The surface that this antibody Fv covers on its target, a 4Fe-4S domain-containing protein, is mostly helical, with adjoining loops. It is rich in acidic side chains, interspersed with basic residues, small hydroxyl-bearing ones and a few hydrophobic groups.

Target sequence: MILNPESEVLEELAKSILLAARTAPKAKGVDDIVTALVEKQDIETLASTMERLADEKGPGFAFLKRDAANLRNAGAVILIGVKTSGAAGLDCGACGFKTCAEMLDRQKVEVEFRGPNCMLKHVDLGIAIGAAAAKAKDFCIDNRVMYSIGAAARVSFMQDAHVVFGIPLSVTGKNIFFDRK

Starting design: VH: DVQLQESGPSLVKPSQTLSLTCSVTGDSVTVGSWSWIRKFPGNRLEYMGYVYYNGNIKYNPSLKSRISITRDTSKNQYYLDLNSVTTEDTATYYCANLYLGYWGQGTLVTVSA VL: DIVLTQSPATLSVTPGNSVSLSCRASQSVVGHLHWYQQKSHESPRLLIKYAKIRASGIPSRFRGRGRGTRFRLSINSVETEDFGMYFCQQDKKFPSTFGGGTKLEIK

The predicted pose of the binder on its target:
Amino acid sequence: MILNPESEVLEELAKSILLAARTAPKAKGVDDIVTALVEKQDIETLASTMERLADEKGPGFAFLKRDAANLRNAGAVILIGVKTSGAAGLDCGACGFKTCAEMLDRQKVEVEFRGPNCMLKHVDLGIAIGAAAAKAKDFCIDNRVMYSIGAAARVSFMQDAHVVFGIPLSVTGKNIFFDRK
Amino acid sequence: DVQLQESGPSLVKPSQTLSLTCSVTGDSVTVGSWSWIRKFPGNRLEYMGYVYYNGNIKYNPSLKSRISITRDTSKNQYYLDLNSVTTEDTATYYCANLYLGYWGQGTLVTVSA
Amino acid sequence: DIVLTQSPATLSVTPGNSVSLSCRASQSVVGHLHWYQQKSHESPRLLIKYAKIRASGIPSRFRGRGRGTRFRLSINSVETEDFGMYFCQQDKKFPSTFGGGTKLEIK
């Protein structure tokens, strides 16, 4: 007999959640989505990176430390990002440039994330994140979409991605990711 | 390509202020974190402090009362001022963006009478 | 301040052989340990970040491992351009600190 077994499948369900991100619709069918499952030995490095970012960014970014605490308490953590190889070619101006060629020729800016990027790639990322969060809900897995985990992951383990978000996952008796205390 | 270049005097007298300039090309000092590091004779490295892209600064406590790091975003430069120097401040001074792994070539500053 | 102790101070090796360099921290830096190479009259060059991730353009013969207080840099099949100084750096706790270095020289 195995008591309280539901936590034993969380990492496998996390991979199933990432399937939803993988199969989410992408503009023109071009798939620039990247996904990852954070290994347990990397959780503390990621959490302390978040705390370092809070200190560097200064007042107003203390939420990075709260989110680091949530990360340490998560049962699993997934990452969803986008690595853009180009633009949609629509010259739509939404990225702030008159043409896609002008945006692609612009020297990139790197802080936590790298830009500018085609707006439709950011939409693709949002749809993939939304699909993953919805699947986590279907599995009754508590979760919260976090810029903070993504920023820390981008500057450490996922530098090839341009923009990254993290989703901590928990299967306990209380949803810990929305506690304000 | 990002390049950092230190400039300033190679000789400073004790009790004076050591002032160095880091000129950055290929990236903006308004992005990321920009540091000063020094290497003493005998190859010991000391992290001195940084200015972050939003203007936040932090100094090594061992230098806190003597050090100032500032920047001029219109010239794409940042600066080191180290007050009240002694011969123990003789070192090769580097500007760097450690996050991206970029270092200047270094400038030797000798403190002597 | 977190003290980083590197050993050995000097390591003599024949090109083609493999070596391992050690860095020990006085308290846990978790995974916040980075490795640099510095050749004579050159700026430091980032090799490994976050203990195990090669920086852009770094050959696969360079590998890092470790966590907490004990870290190693391995160089498989050392090439003649690999000779020089190697040092570790931590940025877990401000101020960032550096190890004293290991000189890799031709045997």

Residues are numbered sequentially along each chain, not by an antibody scheme. All structures and binding effects here are computed, and however plausible, none has been measured. Each round mutates the incumbent, the best design so far.

## Round 1: VH Tyr52→Ser and VL Lys52→Arg

VH Tyr52, in CDR-H2, rests against target Glu56 and Lys57, while VL Lys52, in CDR-L2, forms a salt bridge with target Asp42. With serine and arginine in their respective places, predicted affinity decreases, and the starting design stays. Arginine keeps the bridge, whereas serine only grazes Glu56. Lost packing may contribute, but this round cannot separate the two mutations.

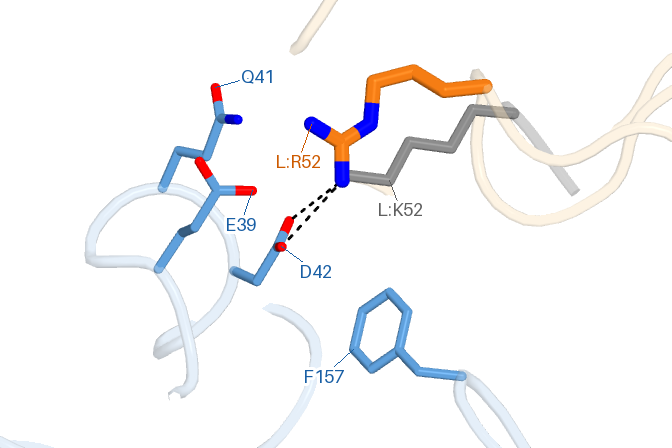
VL Lys52→Arg with target Glu39, Gln41, Asp42 and Phe157, showing the old side chain in gray, the new in orange and target residues in blue. In every panel, a dashed line is a polar contact in that particular model; the text counts only contacts that most of the models share.

## Round 2: VL Asp91→Thr

Threonine replaces the CDR-L3 aspartate that pairs with target Arg52. The variant is expected to be a far weaker binder and is dropped. It has no reliably modelled position on the target, so new contacts are unknown. A neutral hydroxyl probably cannot stand in for the carboxylate that balances the arginine's charge.

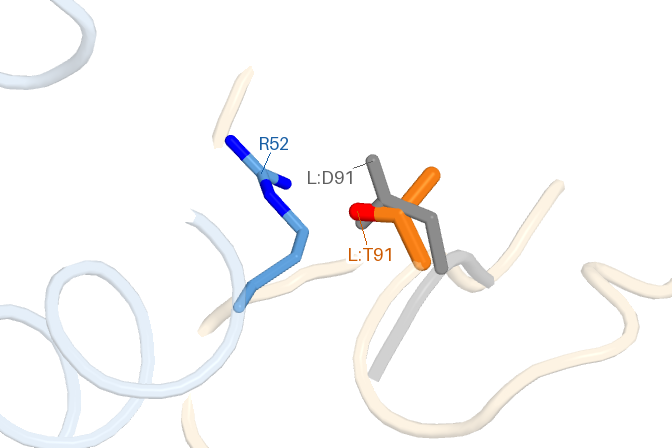
VL Asp91→Thr, overlaid on the earlier design's pose, with target Arg52.

## Round 3: VL Lys52→Asn

The lysine that bridges to target Asp42 becomes a shorter, neutral amide. Predicted affinity decreases sharply, leaving the incumbent in place. The complex cannot be modelled with confidence, but asparagine presumably lacks both the reach and the charge to engage Asp42.

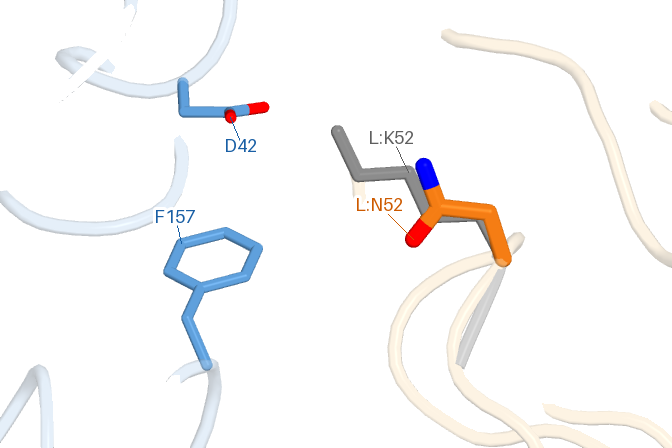
VL Lys52→Asn, overlaid on the earlier design's pose, with target Asp42 and Phe157.

## Round 4: VL Ile53→Val

VL Ile53, in CDR-L2, lies against target Phe157, and valine trims it by one carbon. The result is a better predicted binder and becomes the incumbent. Valine meets the same ring, so the contacts do not explain the gain, though the smaller group may fit more comfortably.

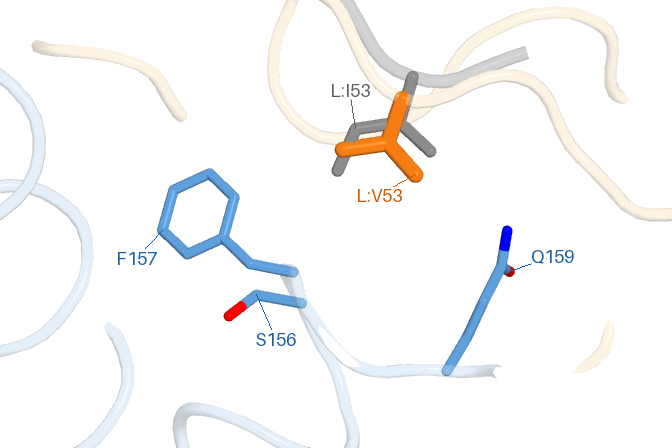
VL Ile53→Val with target Ser156, Phe157 and Gln159.

## Round 5: VH Tyr99→Arg and VL Val30→Ser

Arginine replaces a CDR-H3 tyrosine that has no consistent partner, and serine replaces a CDR-L1 valine lying against target Glu44 and Thr45. Predicted affinity increases, and both mutations are carried forward. VH Arg99 reaches target Val155, while VL Ser30 only brushes the valine's former partners. The new contact, or added positive charge facing an acidic surface, may help, but neither mutation is tested alone.

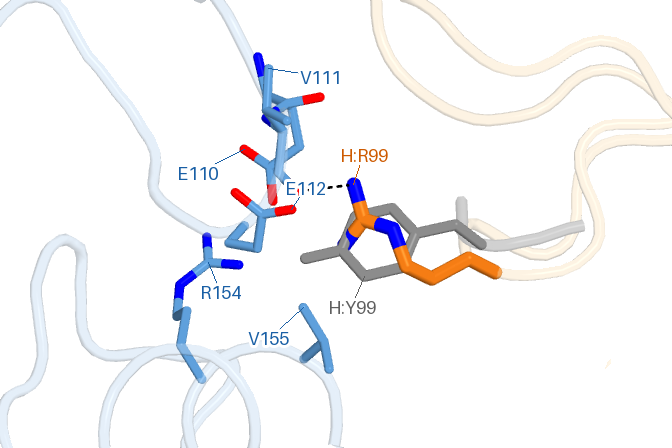
VH Tyr99→Arg with target Glu110, Val111, Glu112, Arg154 and Val155.

## Round 6: VL Ser30→Glu and VL Gly31→Arg

Two small CDR-L1 residues acquire charges. VL Ser30 skims target Glu44 and Thr45, and VL Gly31 hydrogen-bonds through its backbone to Thr45. The double mutant is a poorer predicted binder and is set aside. Arginine keeps the backbone bond, forms a salt bridge with target Asp42 and leans on Thr45 and Phe157, but glutamate brings a negative charge close to target Glu44. That repulsion, or the loss of glycine's backbone freedom, may outweigh the added contacts.

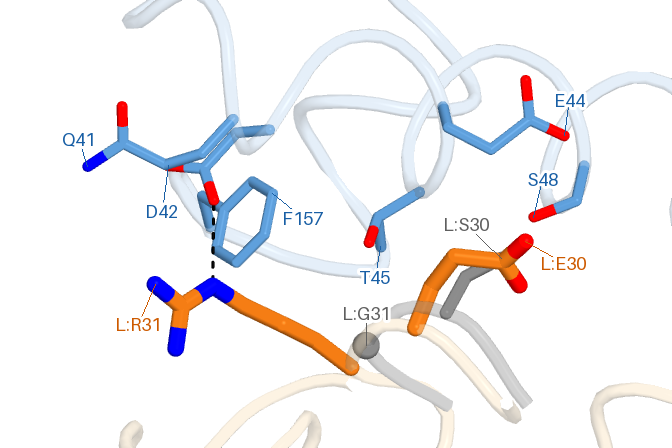
VL Ser30→Glu and VL Gly31→Arg with target Gln41, Asp42, Glu44, Thr45, Ser48 and Phe157.

## Round 7: VL Gly31→Ile

The same glycine, with its backbone bond to target Thr45, now takes a branched hydrophobic side chain. A much weaker binder is expected, and glycine is retained. No dependable pose emerges. Branching so near the backbone may crowd the loop where it approaches the target helix.

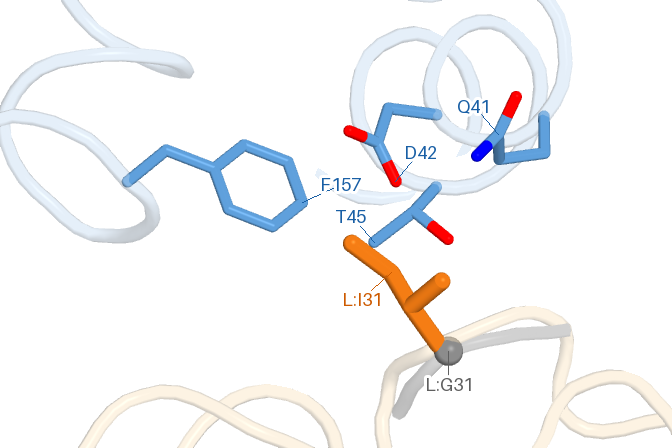
VL Gly31→Ile, overlaid on the earlier design's pose, with target Gln41, Asp42, Thr45 and Phe157.

## Round 8: VL Ser30→His and VL Lys52→Glu

Histidine replaces the serine at the edge of target Glu44 and Thr45. Glutamate reverses the charge of VL Lys52, which pairs with target Asp42 and lies along Phe157. Predicted affinity decreases greatly, and neither mutation is kept. Histidine settles against Glu44, but glutamate finds no lasting partner, and VL Lys92 loses its packing against target Ser48. The broken salt bridge is a likely cause, in line with round 3, although histidine may contribute.

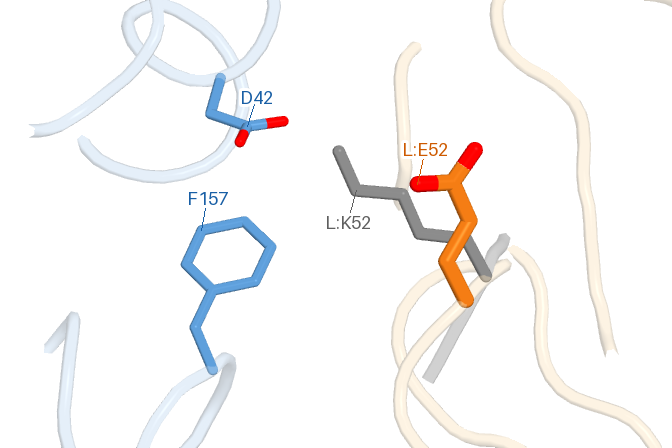
VL Lys52→Glu with target Asp42 and Phe157.

## Round 9: VH Tyr52→Ser

The tyrosine against target Glu56 and Lys57 again becomes serine, this time alone. The variant is expected to be a stronger binder and takes over as incumbent. Serine hydrogen-bonds to the backbone of Glu56, and neighbouring VH Tyr53 now lies against Lys57. Farther away, VL Lys49 bonds to the backbone of target Val155 and VL Lys92 pairs with target Glu44, while VH Val31 and VH Asn54 lose contacts with target Val109 and Lys57, respectively.

Removing the ring apparently lets the interface resettle. Round 1 differs in both its background and its companion mutation, so its result is a poor guide to serine alone.

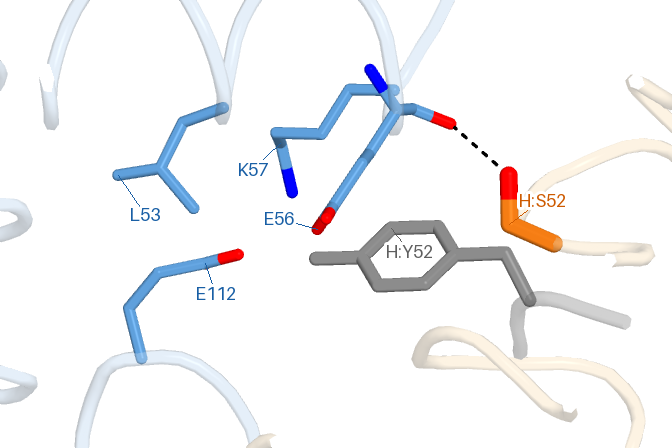
VH Tyr52→Ser with target Leu53, Glu56, Lys57 and Glu112.

## Round 10: VH Ser33→Gly

This mutation removes a CDR-H1 side chain in faint contact with target Glu56. Predicted affinity decreases, so serine stays. Glycine makes no persistent contact. Even the light touch may be useful, or glycine may leave the loop too flexible.

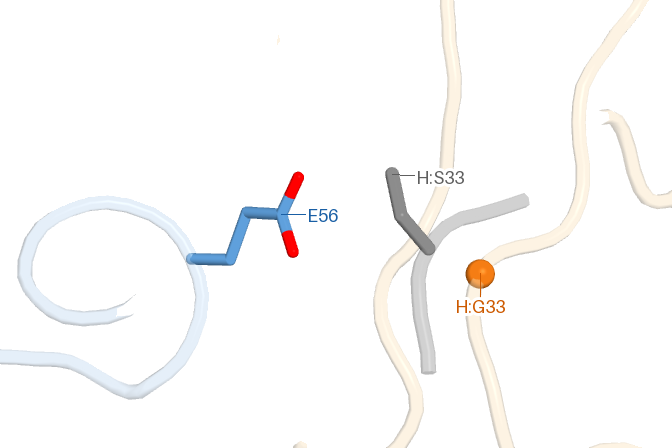
VH Ser33→Gly with target Glu56.

## Round 11: VH Ser52→Thr and VH Tyr53→Gln

VH Ser52 bonds to the backbone of target Glu56, and VH Tyr53 sits against target Lys57 and Phe61. With threonine and glutamine there, predicted affinity is essentially unchanged, and the incumbent remains. Threonine trades the hydrogen bond for packing against Glu56, while glutamine scarcely reaches Lys57. Either both positions are tolerant or the effects offset each other.

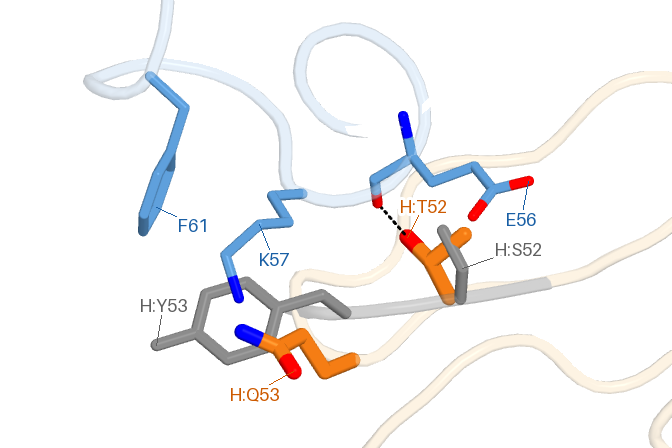
VH Ser52→Thr and VH Tyr53→Gln with target Glu56, Lys57 and Phe61.

## Round 12: VL His32→Glu

VL His32, in CDR-L1, nestles among target Thr45, Ser48 and Thr49, hydrogen-bonding to Ser48 and the Thr45 backbone. Glutamate here gives a far poorer predicted binder, which is discarded. Its placement on the target is uncertain, but burying a carboxylate against an already acidic helix is plausibly costly.

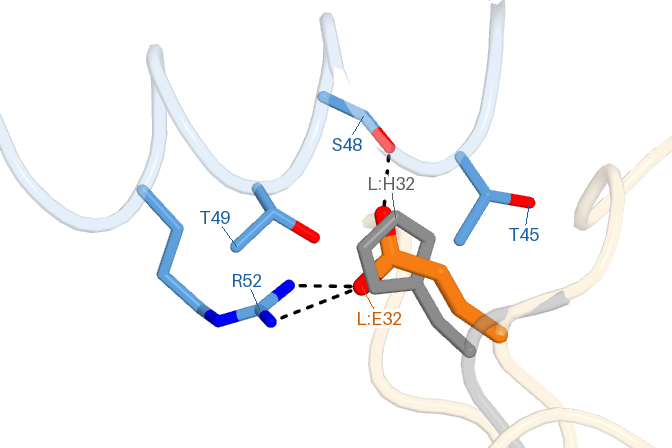
VL His32→Glu with target Thr45, Ser48, Thr49 and Arg52.

## Round 13: VH Tyr50→Leu and VL Ser56→Pro

Both original residues make glancing contacts, VH Tyr50 in CDR-H2 with target Asp55 and Glu56, and VL Ser56 in CDR-L2 with target Gln159. The variant is expected to be a weaker binder and is not adopted. Leucine has no regular contact, and proline still skims Gln159. These small differences explain little, and the cost may lie in loop shape or support.

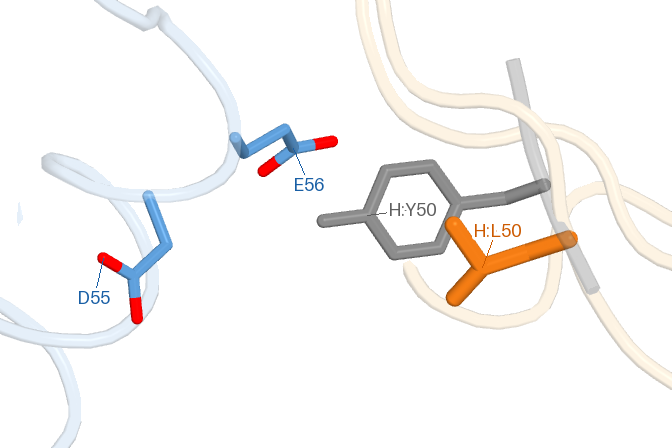
VH Tyr50→Leu with target Asp55 and Glu56.

## Round 14: VL His32→Asn and VL Lys52→Arg

Asparagine replaces the histidine among target Thr45, Ser48 and Thr49, and arginine replaces the lysine at target Asp42 and Phe157. Predicted affinity increases, and both mutations join the incumbent. VL Asn32 hydrogen-bonds to Thr49, while VL Arg52 preserves the salt bridge and the ring contact. VL Tyr50 shifts from target Thr45 to Thr49, and VH Lys58 gains a salt bridge with target Asp55. A compact, neutral amide may suit this hydroxyl-lined stretch of helix, but the gain belongs to the pair.

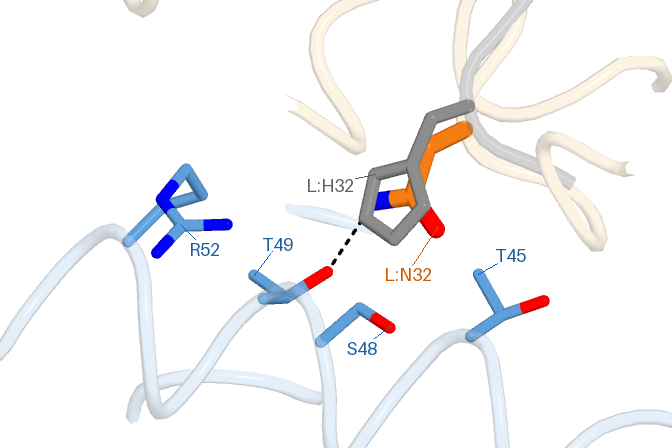
VL His32→Asn with target Thr45, Ser48, Thr49 and Arg52.

## Round 15: VH Ser33→Leu and VL Ser30→Thr

Two serines grow larger: VH Ser33, now resting on target Glu56, and VL Ser30, resting on target Glu44. This is a poorer predicted binder, and both serines are kept. The new side chains touch the same partners, yet the salt bridges from VH Lys58 to target Asp55 and from VL Lys92 to Glu44 disappear, as does a hydrogen bond from VH Tyr53 to target Glu112. VH Arg99 also comes close to the like charge of target Arg52. The extra bulk may shift the interface at a cost that new hydrogen bonds elsewhere do not repay.

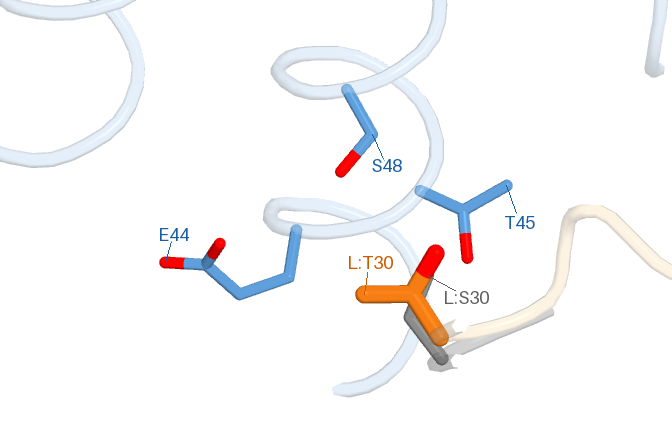
VL Ser30→Thr with target Glu44, Thr45 and Ser48.

## What the target asks of a binder

The best design overall comes from round 14 and is expected to be a far stronger binder than the start, with a confidently modelled interface. It carries Tyr52→Ser and Tyr99→Arg in VH, and Val30→Ser, His32→Asn, Lys52→Arg and Ile53→Val in VL.

Final design: VH: DVQLQESGPSLVKPSQTLSLTCSVTGDSVTVGSWSWIRKFPGNRLEYMGYVSYNGNIKYNPSLKSRISITRDTSKNQYYLDLNSVTTEDTATYYCANLRLGYWGQGTLVTVSA VL: DIVLTQSPATLSVTPGNSVSLSCRASQSVSGNLHWYQQKSHESPRLLIKYARVRASGIPSRFRGRGRGTRFRLSINSVETEDFGMYFCQQDKKFPSTFGGGTKLEIK

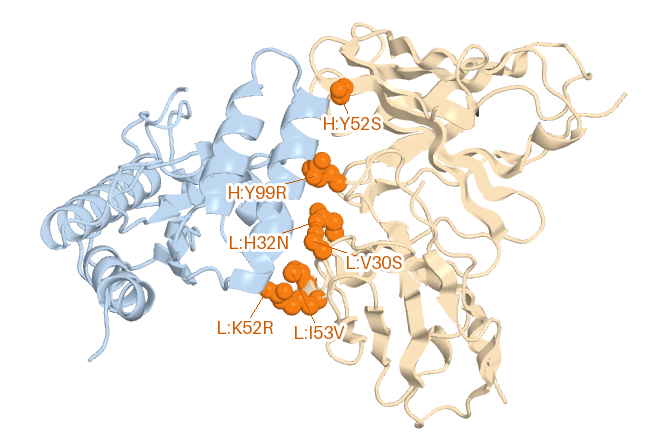
The whole final complex, with the target in pale blue, the binder in pale orange and side chains that differ from the start as orange spheres.

The predictions favor matched charges, most clearly a long, positive side chain at VL 52 for target Asp42 and aspartate at VL 91, whose starting partner is target Arg52, although that bridge is not among the final contacts. In the final model, VL Lys92, VH Lys58 and VH Arg99 also pair with target Glu44, Asp55 and Glu56, respectively.

Close to the helix, they favor compact, uncharged residues: serine, glycine and asparagine at VL 30, 31 and 32, and serine at VH 33 and, in the later background, VH 52. Target Phe157 is best served by modest hydrophobic bulk at VL 53, alongside VL Tyr50.

The predictions argue against removing the charge at VL 52 or VL 91, placing acidic residues at VL 30, 32 or 52, enlarging VL Gly31, and stripping the side chain from VH 33. Added bulk at VL 30 and VH 33 also looks unfavorable, though that evidence, like the evidence on acids at VL 30 and 52, comes only from paired mutations.